A minibinder against an anti-sigma factor antagonist

The target is an anti-sigma factor antagonist from Acidobacteriota.

Target sequence: MALEIRDREVEDVVVLDLEGRLIMGAEATALRGAIDSLTGKGKNRVILNLKQVDYIDSTGLGTLAVGHSSLEKAGGAMKLLNLSKRSAELLVLTKLSTIFQMFDDEQAAINSFFTGREVRRFDILEFVRSEANKPQHLGEDGGLGQSGERFDGNGDRGV

Starting binder: SPEEEEEEEKEELREAILKFFKFMVEEYRAAKRAAKKAGAKDLPAGAYTKEDLEDIMDMVLRKMKKVAGFTDDEVEDVRKEFEKILNQ

In silico complex, binder last:
């Protein structure tokens, strides 16, 4: 199994630390099962920490959408934390950045579940642009690999 | 004009979301075909169910209205397209 999932709880929010690849097969099944287990326990405020996820295919994106929908139906949400540059580019290209809340700071993600707390804005377009232009390259952006099917929705803006 | 740019951005989002939903429905249908071919009664663990797809439709429509500024009429038009894709 190429996806490891560890959970921890902070301020009644579950943080799932994922490591590996989020792809069709046992990996997507494992994530779906972890989320279903949480909703079954009444734990519906979930952050996926993607810092160590180096590849997401189209089925993985679908699994994220299903998990998000399940958690919202239960009265909560799924929020994305620490997207790699490649995963962020995929969300921008597919326009799926519109349906997920994304963060580069865990406390901001946690705060976003609570009315009245300050939440720093995460600008995914700025993130994608700034990573591409950095003269110092950290080298830890996970590749998306290329076995995944990419949703190709005309990402060009008109005019 | 800013109004024309906003409408084009909404159209691009609409098209991208419908395309992604179609991909998910096709995966659901493929899983149903594989289960039928194998003689299984249920979809494999982790496969999308029809209820999953209906729930995603509802969530995405709420996000389009709340976050992307779609009007009720625009949301209803997208809902009809989702239902067409789901029920083909």
């Amino acid at each position: 199994m190429a996806l490891e999932i560890r959970d921890r709880e902070v301020e009644d929010v579950v943080v799932l630390d994922l490591e590996g690849r989020l792809i069709m097969g046992a990996e997507a099944t494992a994530l779906r099962g972890a989320i279903d287990s949480l909703t079954g326990k009444g734990k519906n405020r979930v952050i996926l920490n993607l810092k160590q996820v180096d590849y997401i295919d189209s089925t993985g994106l679908g699994t994220l959408a299903v998990g998000h929908s399940s958690l919202e139906k239960a009265g909560g949400a799924m929020k994305l934390l620490n997207l790699s540059k490649r995963s962020a580019e995929l969300l921008v290209l597919t326009k799926l950045s519109t349906i997920f809340q994304m963060f580069d700071d865990e406390q901001a993600a946690i705060n976003s579940f609570f009315t009245g707390r300050e939440v720093r804005r995460f600008d995914i377009l700025e993130f994608v642009r700034s990573e591409a232009n950095k003269p110092q390259h950290l080298g830890e952006d996970g590749g998306l690999g290329q076995s995944g099917e990419r949703f190709d929705g005309n990402g060009d803006r008109g005019v | 004009s800013p109004e024309e740019e906003e409408e084009e951005e909404k159209e691009e989002l609409r098209e991208a979301i419908l395309k992604f939903f179609k991909f998910m429905v096709e995966e659901y249908r493929a899983a149903k075909r594989a289960a039928k071919k194998a003689g299984a009664k249920d979809l494999p663990a982790g496969a999308y169910t029809k209820e999953d797809l209906e729930d995603i439709m509802d969530m995405v429509l709420r996000k389009m209205k709340k976050v992307a500024g779609f009007t009720d009429d625009e949301v209803e038009d997208v809902r009809k397209e989702f239902e067409k894709i789901l029920n083909q």

Every structure and binding outcome here is computed, and none has been measured.

1. Looking at E27->M + Y48->A, the predicted binding verdict is strongly unfavorable against the parent (the best design so far, here the starting binder). Binder E27, in helix 1, hydrogen-bonds to target T59 and rests against it; methionine keeps only the packing. Binder Y48 reaches from a loop to cover target G62 and V66, whereas alanine merely grazes target R32 and V66. Either loss could explain the drop, and neither change is kept.

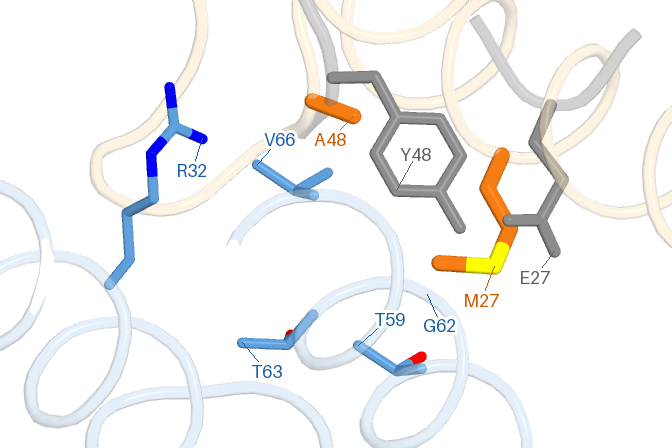
Y48->A + E27->M near target T59, G62 and V66, with old side chains in gray, new ones in orange and target residues in blue. The close-ups each come from a single predicted structure, whose polar contacts are dashed; only those that persist from model to model count as bonds in the text.

2. With K19->M + K63->A, predicted affinity is much worsened, and the binder cannot be placed reliably on the target. Binder K19 has no steady contact, but K63, in helix 2, forms a salt bridge with target E72 and lies against target I99. Losing that charge and reach is the likelier cause, though it is not tested alone.

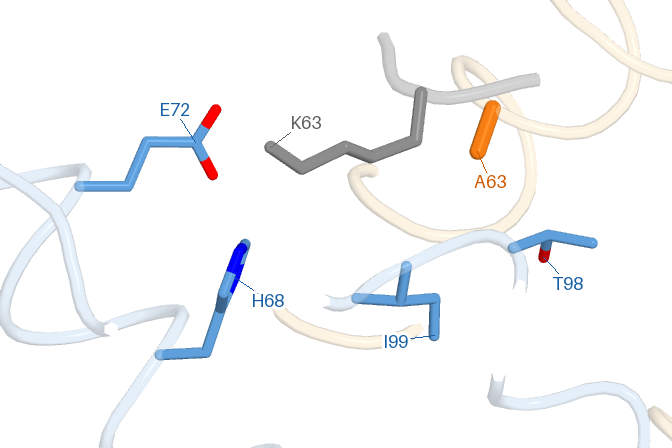
K63->A beside target H68, E72, T98 and I99.

3. If E27->D is made, the binder is expected to bind less well. Aspartate keeps the charge and the hydrogen bond to target T59 but no longer packs against it. This suggests that the extra methylene of glutamate supplies useful reach and surface.

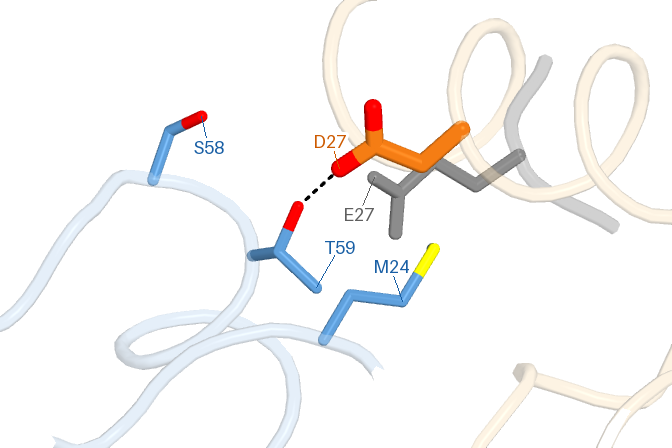
E27->D beside target M24, S58 and T59.

4. E12->D + A16->L, compared with the parent, is predicted to reduce affinity sharply, leaving no dependable bound arrangement. In the parent, both helix 1 residues meet target K95, E12 through a salt bridge and A16 through close packing. A shorter acid may miss the lysine, or leucine may crowd it.

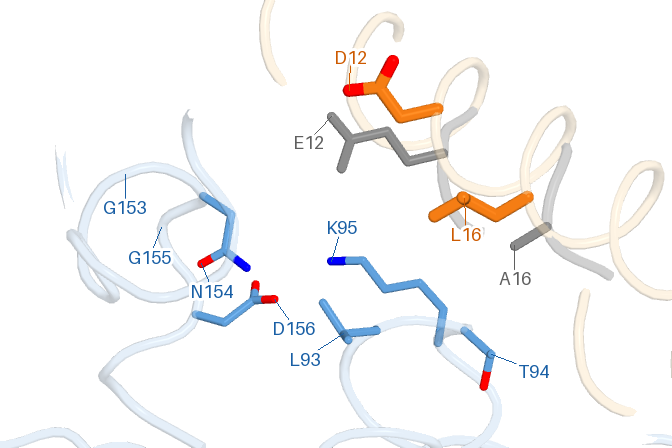
A16->L + E12->D around target L93, T94 and K95.

5. For Y48->T + D55->Y, the computed verdict is heavily unfavorable, and the binder's position becomes uncertain. Binder D55, in helix 2, has a backbone hydrogen bond with target S69 and both packs and pairs its charge with target K73. Tyrosine trades that charge for bulk, while threonine at 48 removes the ring covering target G62 and V66. Both could contribute.

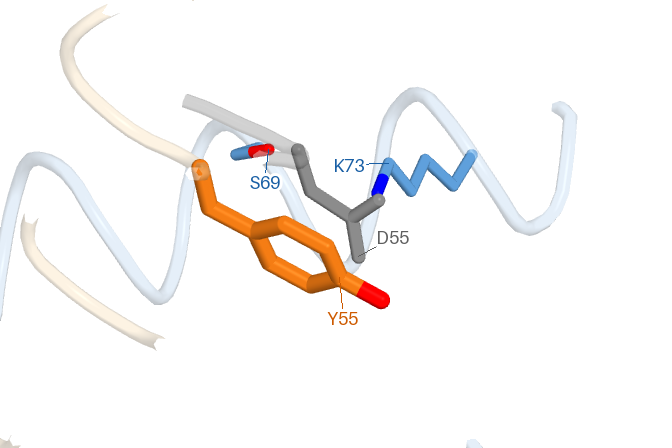
D55->Y beside target S69 and K73.

6. With E27->K + D55->V, modelled affinity falls steeply, and no trustworthy complex emerges. Lysine reverses the charge beside target T59 and cannot accept a hydrogen bond as glutamate can. Valine cannot form the salt bridge to target K73 and is less suited to a helix. Their effects cannot be separated here.

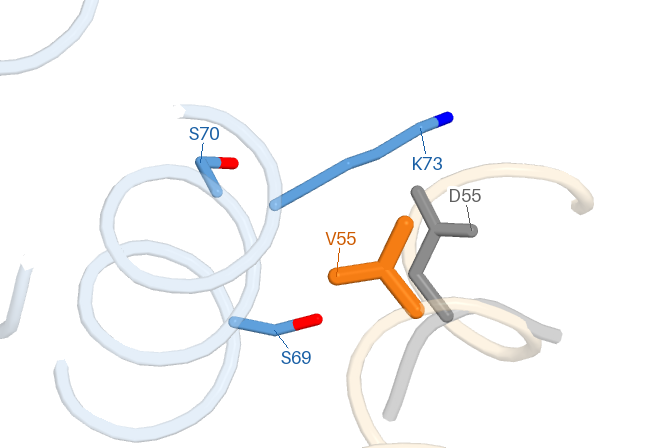
D55->V laid onto the parent's pose, near target S69, S70 and K73.

7. If F20->I is made, the binder is predicted to bind far worse, with no clear placement on the target. Binder F20, in helix 1, lies across target L61, G62 and L96. Isoleucine is also hydrophobic, so shape seems to matter: a flat ring can probably settle over a glycine in a way that a shorter, branched side chain cannot.

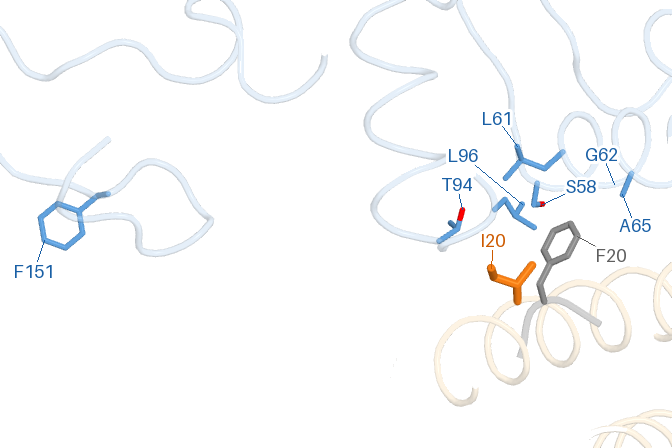
F20->I among target L61, G62, A65 and L96.

8. F20->Y + R62->H, set against the parent, is predicted to reduce affinity greatly, and the docking is too uncertain to read. Tyrosine brings a hydroxyl toward target L61 and L96. Histidine, shorter and mostly uncharged, is unlikely to keep the salt bridge from binder R62, in helix 2, to target E72. Either could be costly.

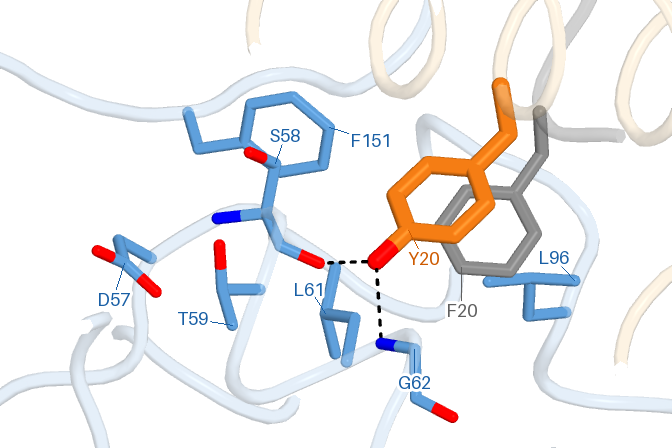
F20->Y near target S58, L61, G62 and L96.

9. Looking at E9->D + F20->Y, the predicted verdict is strongly unfavorable. Binder position 9 has no steady contact before or after. Y20 keeps the ring's packing and adds hydrogen bonds to the backbone of target S58, L61 and G62, so the contacts do not explain the loss. Stripping water from the hydroxyl may cost more than those bonds return.

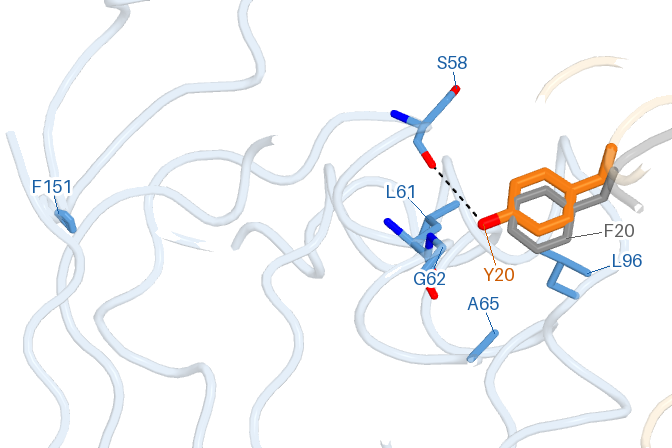
F20->Y with target S58, L61, G62, A65 and L96.

10. With I56->M + M59->A, predicted affinity is worsened. In binder helix 2, M56 keeps the contact that isoleucine makes with target A65 and V66. Binder M59 spans target H68, S69 and E72, but alanine reaches only S69, and the salt bridge from binder K63 to target E72 also goes. Lost coverage at 59 is a plausible cause, though 56 may share in it.

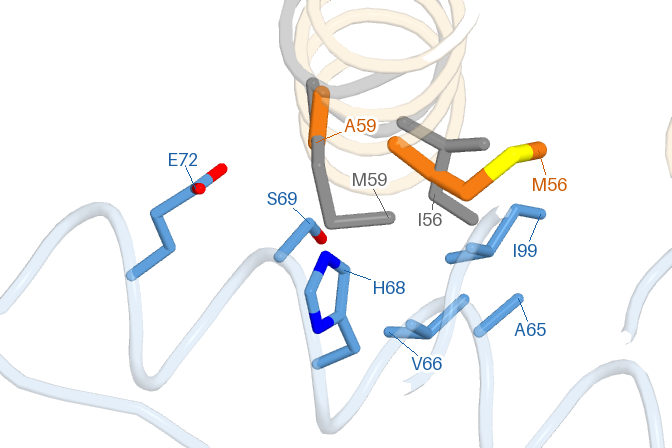
M59->A + I56->M along target A65, V66, H68, S69 and E72.

11. If E8->D + D52->G is made, the binder is expected to bind much worse, and its bound position is unresolved. Binder E8 has no lasting contact, while D52 forms a salt bridge with target R32 and touches target V66. Glycine removes that side chain and may also loosen helix 2. The starting binder is still the parent.

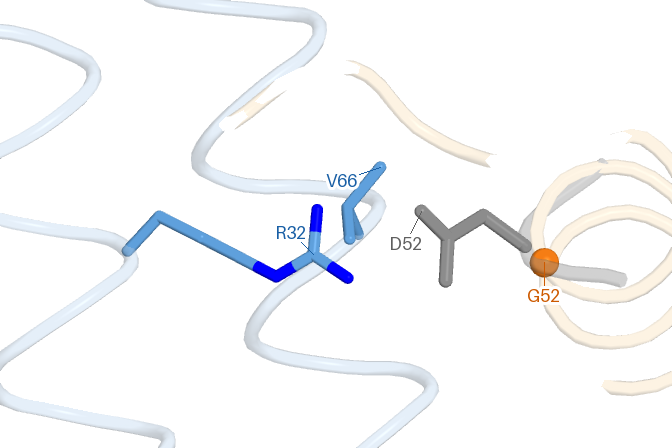
D52->G laid onto the parent's pose, near target R32 and V66.

12. V67->R, compared with the parent, is predicted to enhance affinity. Binder V67, in helix 2, only brushes target T98. Arginine lies against that residue and hydrogen-bonds to its backbone, so a long side chain with a donor tip appears to close a gap here. This variant becomes the parent.

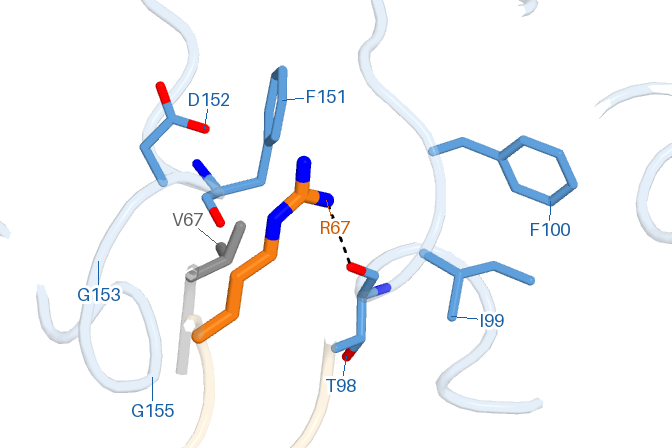
V67->R beside target T98, I99 and F100.

13. For E9->D, the computed verdict is neutral, and the change is not kept. Neither acid at this helix 1 position engages the target steadily. That tolerance, although seen in a newer parent, points to F20->Y as the source of the loss in variant 9.

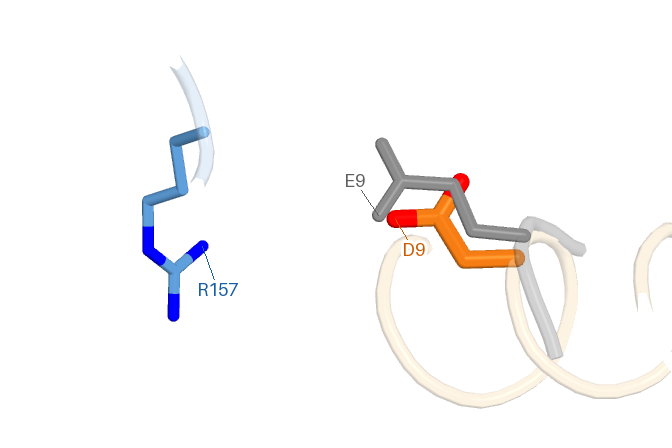
E9->D with target R157.

14. With D55->E + K63->V, expected affinity is much worsened, and no reliable binding mode is found. Glutamate keeps the charge facing target K73, but its length may misplace it. Valine cannot pair with target E72. As in variant 2, losing binder K63 accompanies a large drop, again alongside another change.

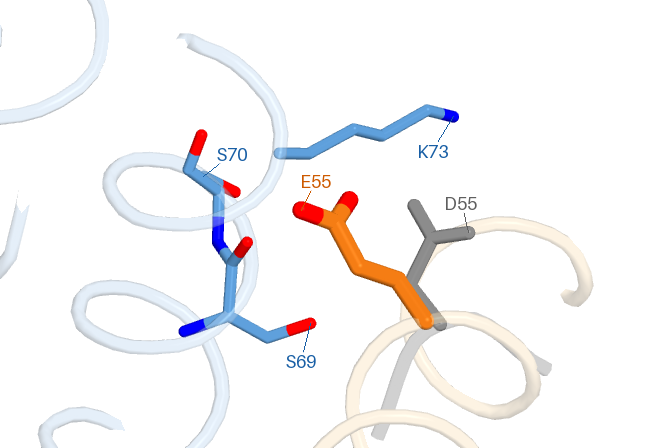
D55->E laid onto the parent's pose, near target S69, S70 and K73.

15. If E12->Q + D55->L is made, the binder is predicted to bind far worse. Binder Q12 holds target K95 by a hydrogen bond in place of a salt bridge. Binder L55 still touches target K73 but loses both the charge pairing and the backbone bond with target S69. Since contact with both lysines persists, charge probably matters at one or both.

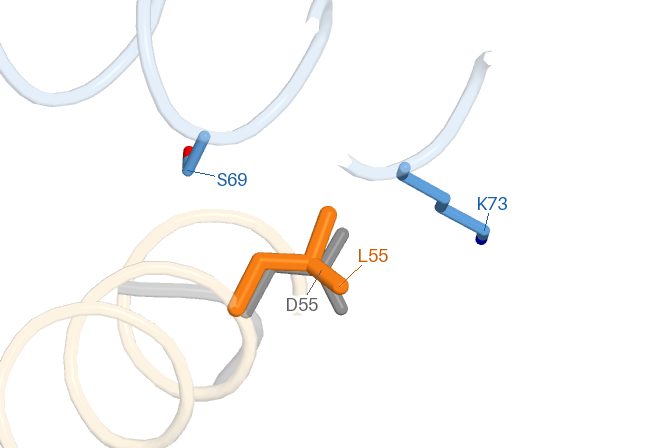
D55->L beside target S69 and K73.

16. E27->D + Y48->F, compared with the parent, is predicted to roughly preserve affinity. Binder D27 scarcely reaches target T59, while F48 covers target G62 and V66 as tyrosine does. Elsewhere, binder R67 gains a bond to the backbone of target I99, binder K63 parts from I99, and binder A45 loses a backbone bond with target T29. Because E27->D alone hurts in variant 3, F48 may be compensating, though the parents differ. Neither change is kept.

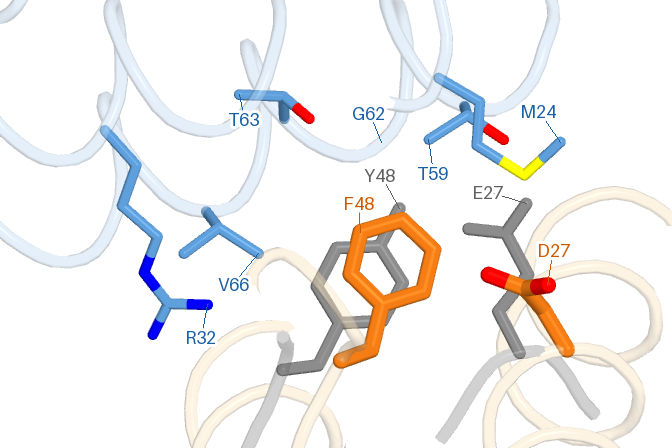
Y48->F + E27->D near target T59, G62, T63 and V66.

17. Looking at F20->S, the modelled verdict is strongly unfavorable, and the binder finds no convincing seat. Small, polar serine would leave target L61, G62 and L96 largely uncovered, which supports the need for a nonpolar ring at binder position 20.

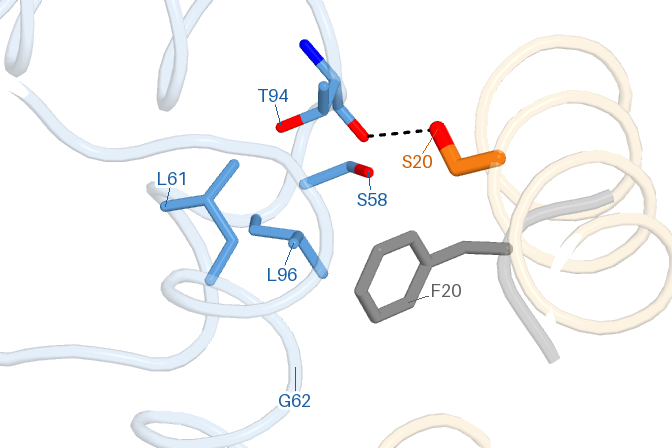
F20->S among target S58, L61, G62 and L96.

18. With Y48->F + F82->M, predicted affinity is improved, and both changes are kept. Binder F48 retains the contact with target G62 and V66, and position 82, in helix 3, has no steady target contact either way, so the contacts leave the gain unexplained. A ring without a hydroxyl may suit this nonpolar patch, or M82 may adjust the binder's own packing; neither is tested alone.

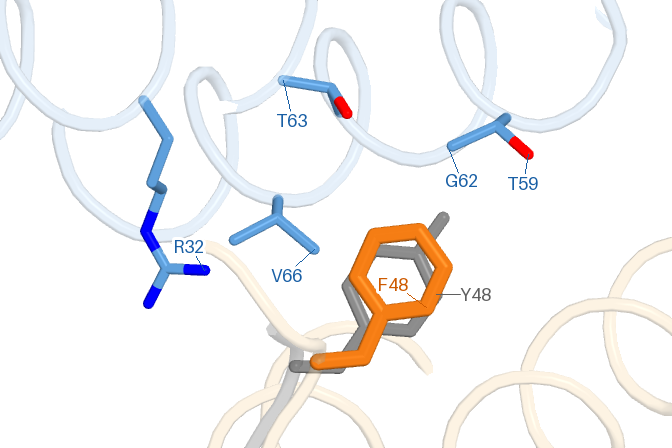
Y48->F near target R32, T59, G62, T63 and V66.

The best design overall is variant 18, which carries Y48->F + V67->R + F82->M. It is predicted to bind far better than the starting binder, and its interface is modelled with confidence.

Final binder: SPEEEEEEEKEELREAILKFFKFMVEEYRAAKRAAKKAGAKDLPAGAFTKEDLEDIMDMVLRKMKKRAGFTDDEVEDVRKEMEKILNQ

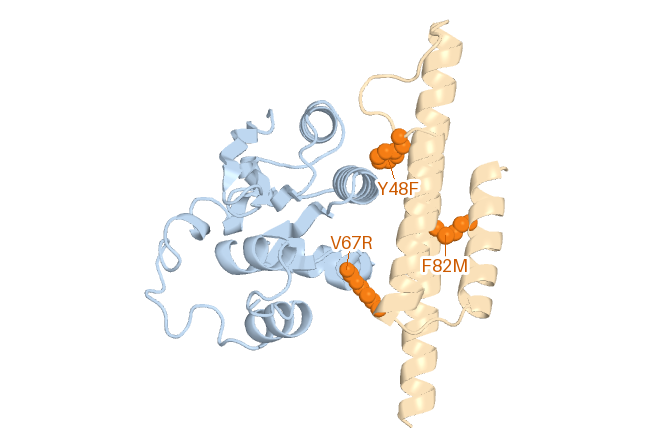
The final complex, with the target in pale blue, the binder in pale orange and side chains that differ from the start as orange spheres.

The predictions favor a nonpolar center over target L61, G62, A65, V66 and L96. Binder position 20 does best as phenylalanine, with isoleucine, serine and tyrosine variants all faring much worse. Position 48 appears to need a ring, either phenylalanine or tyrosine. Binder I56 and M59 extend the packing along the target helix, and F23, M24 and V60 add contacts whose value is untested.

Around that center, the predictions favor polar side chains of matching charge and length: binder E12 with target K95, binder D52 with target R32, binder E51 and D55 with target K73, and binder R62 and K63 with target E72. Support for these comes from modelled contacts and paired changes, so their individual worth is uncertain. Single changes favor glutamate over aspartate at binder position 27, against target T59, and arginine over valine at 67, reaching the backbone of target T98.

The predictions argue against adding polarity at binder position 20, shrinking the side chains at 20, 48 or 59, and neutralizing or resizing the salt-bridge partners. An added hydrogen bond does not by itself signal better predicted binding.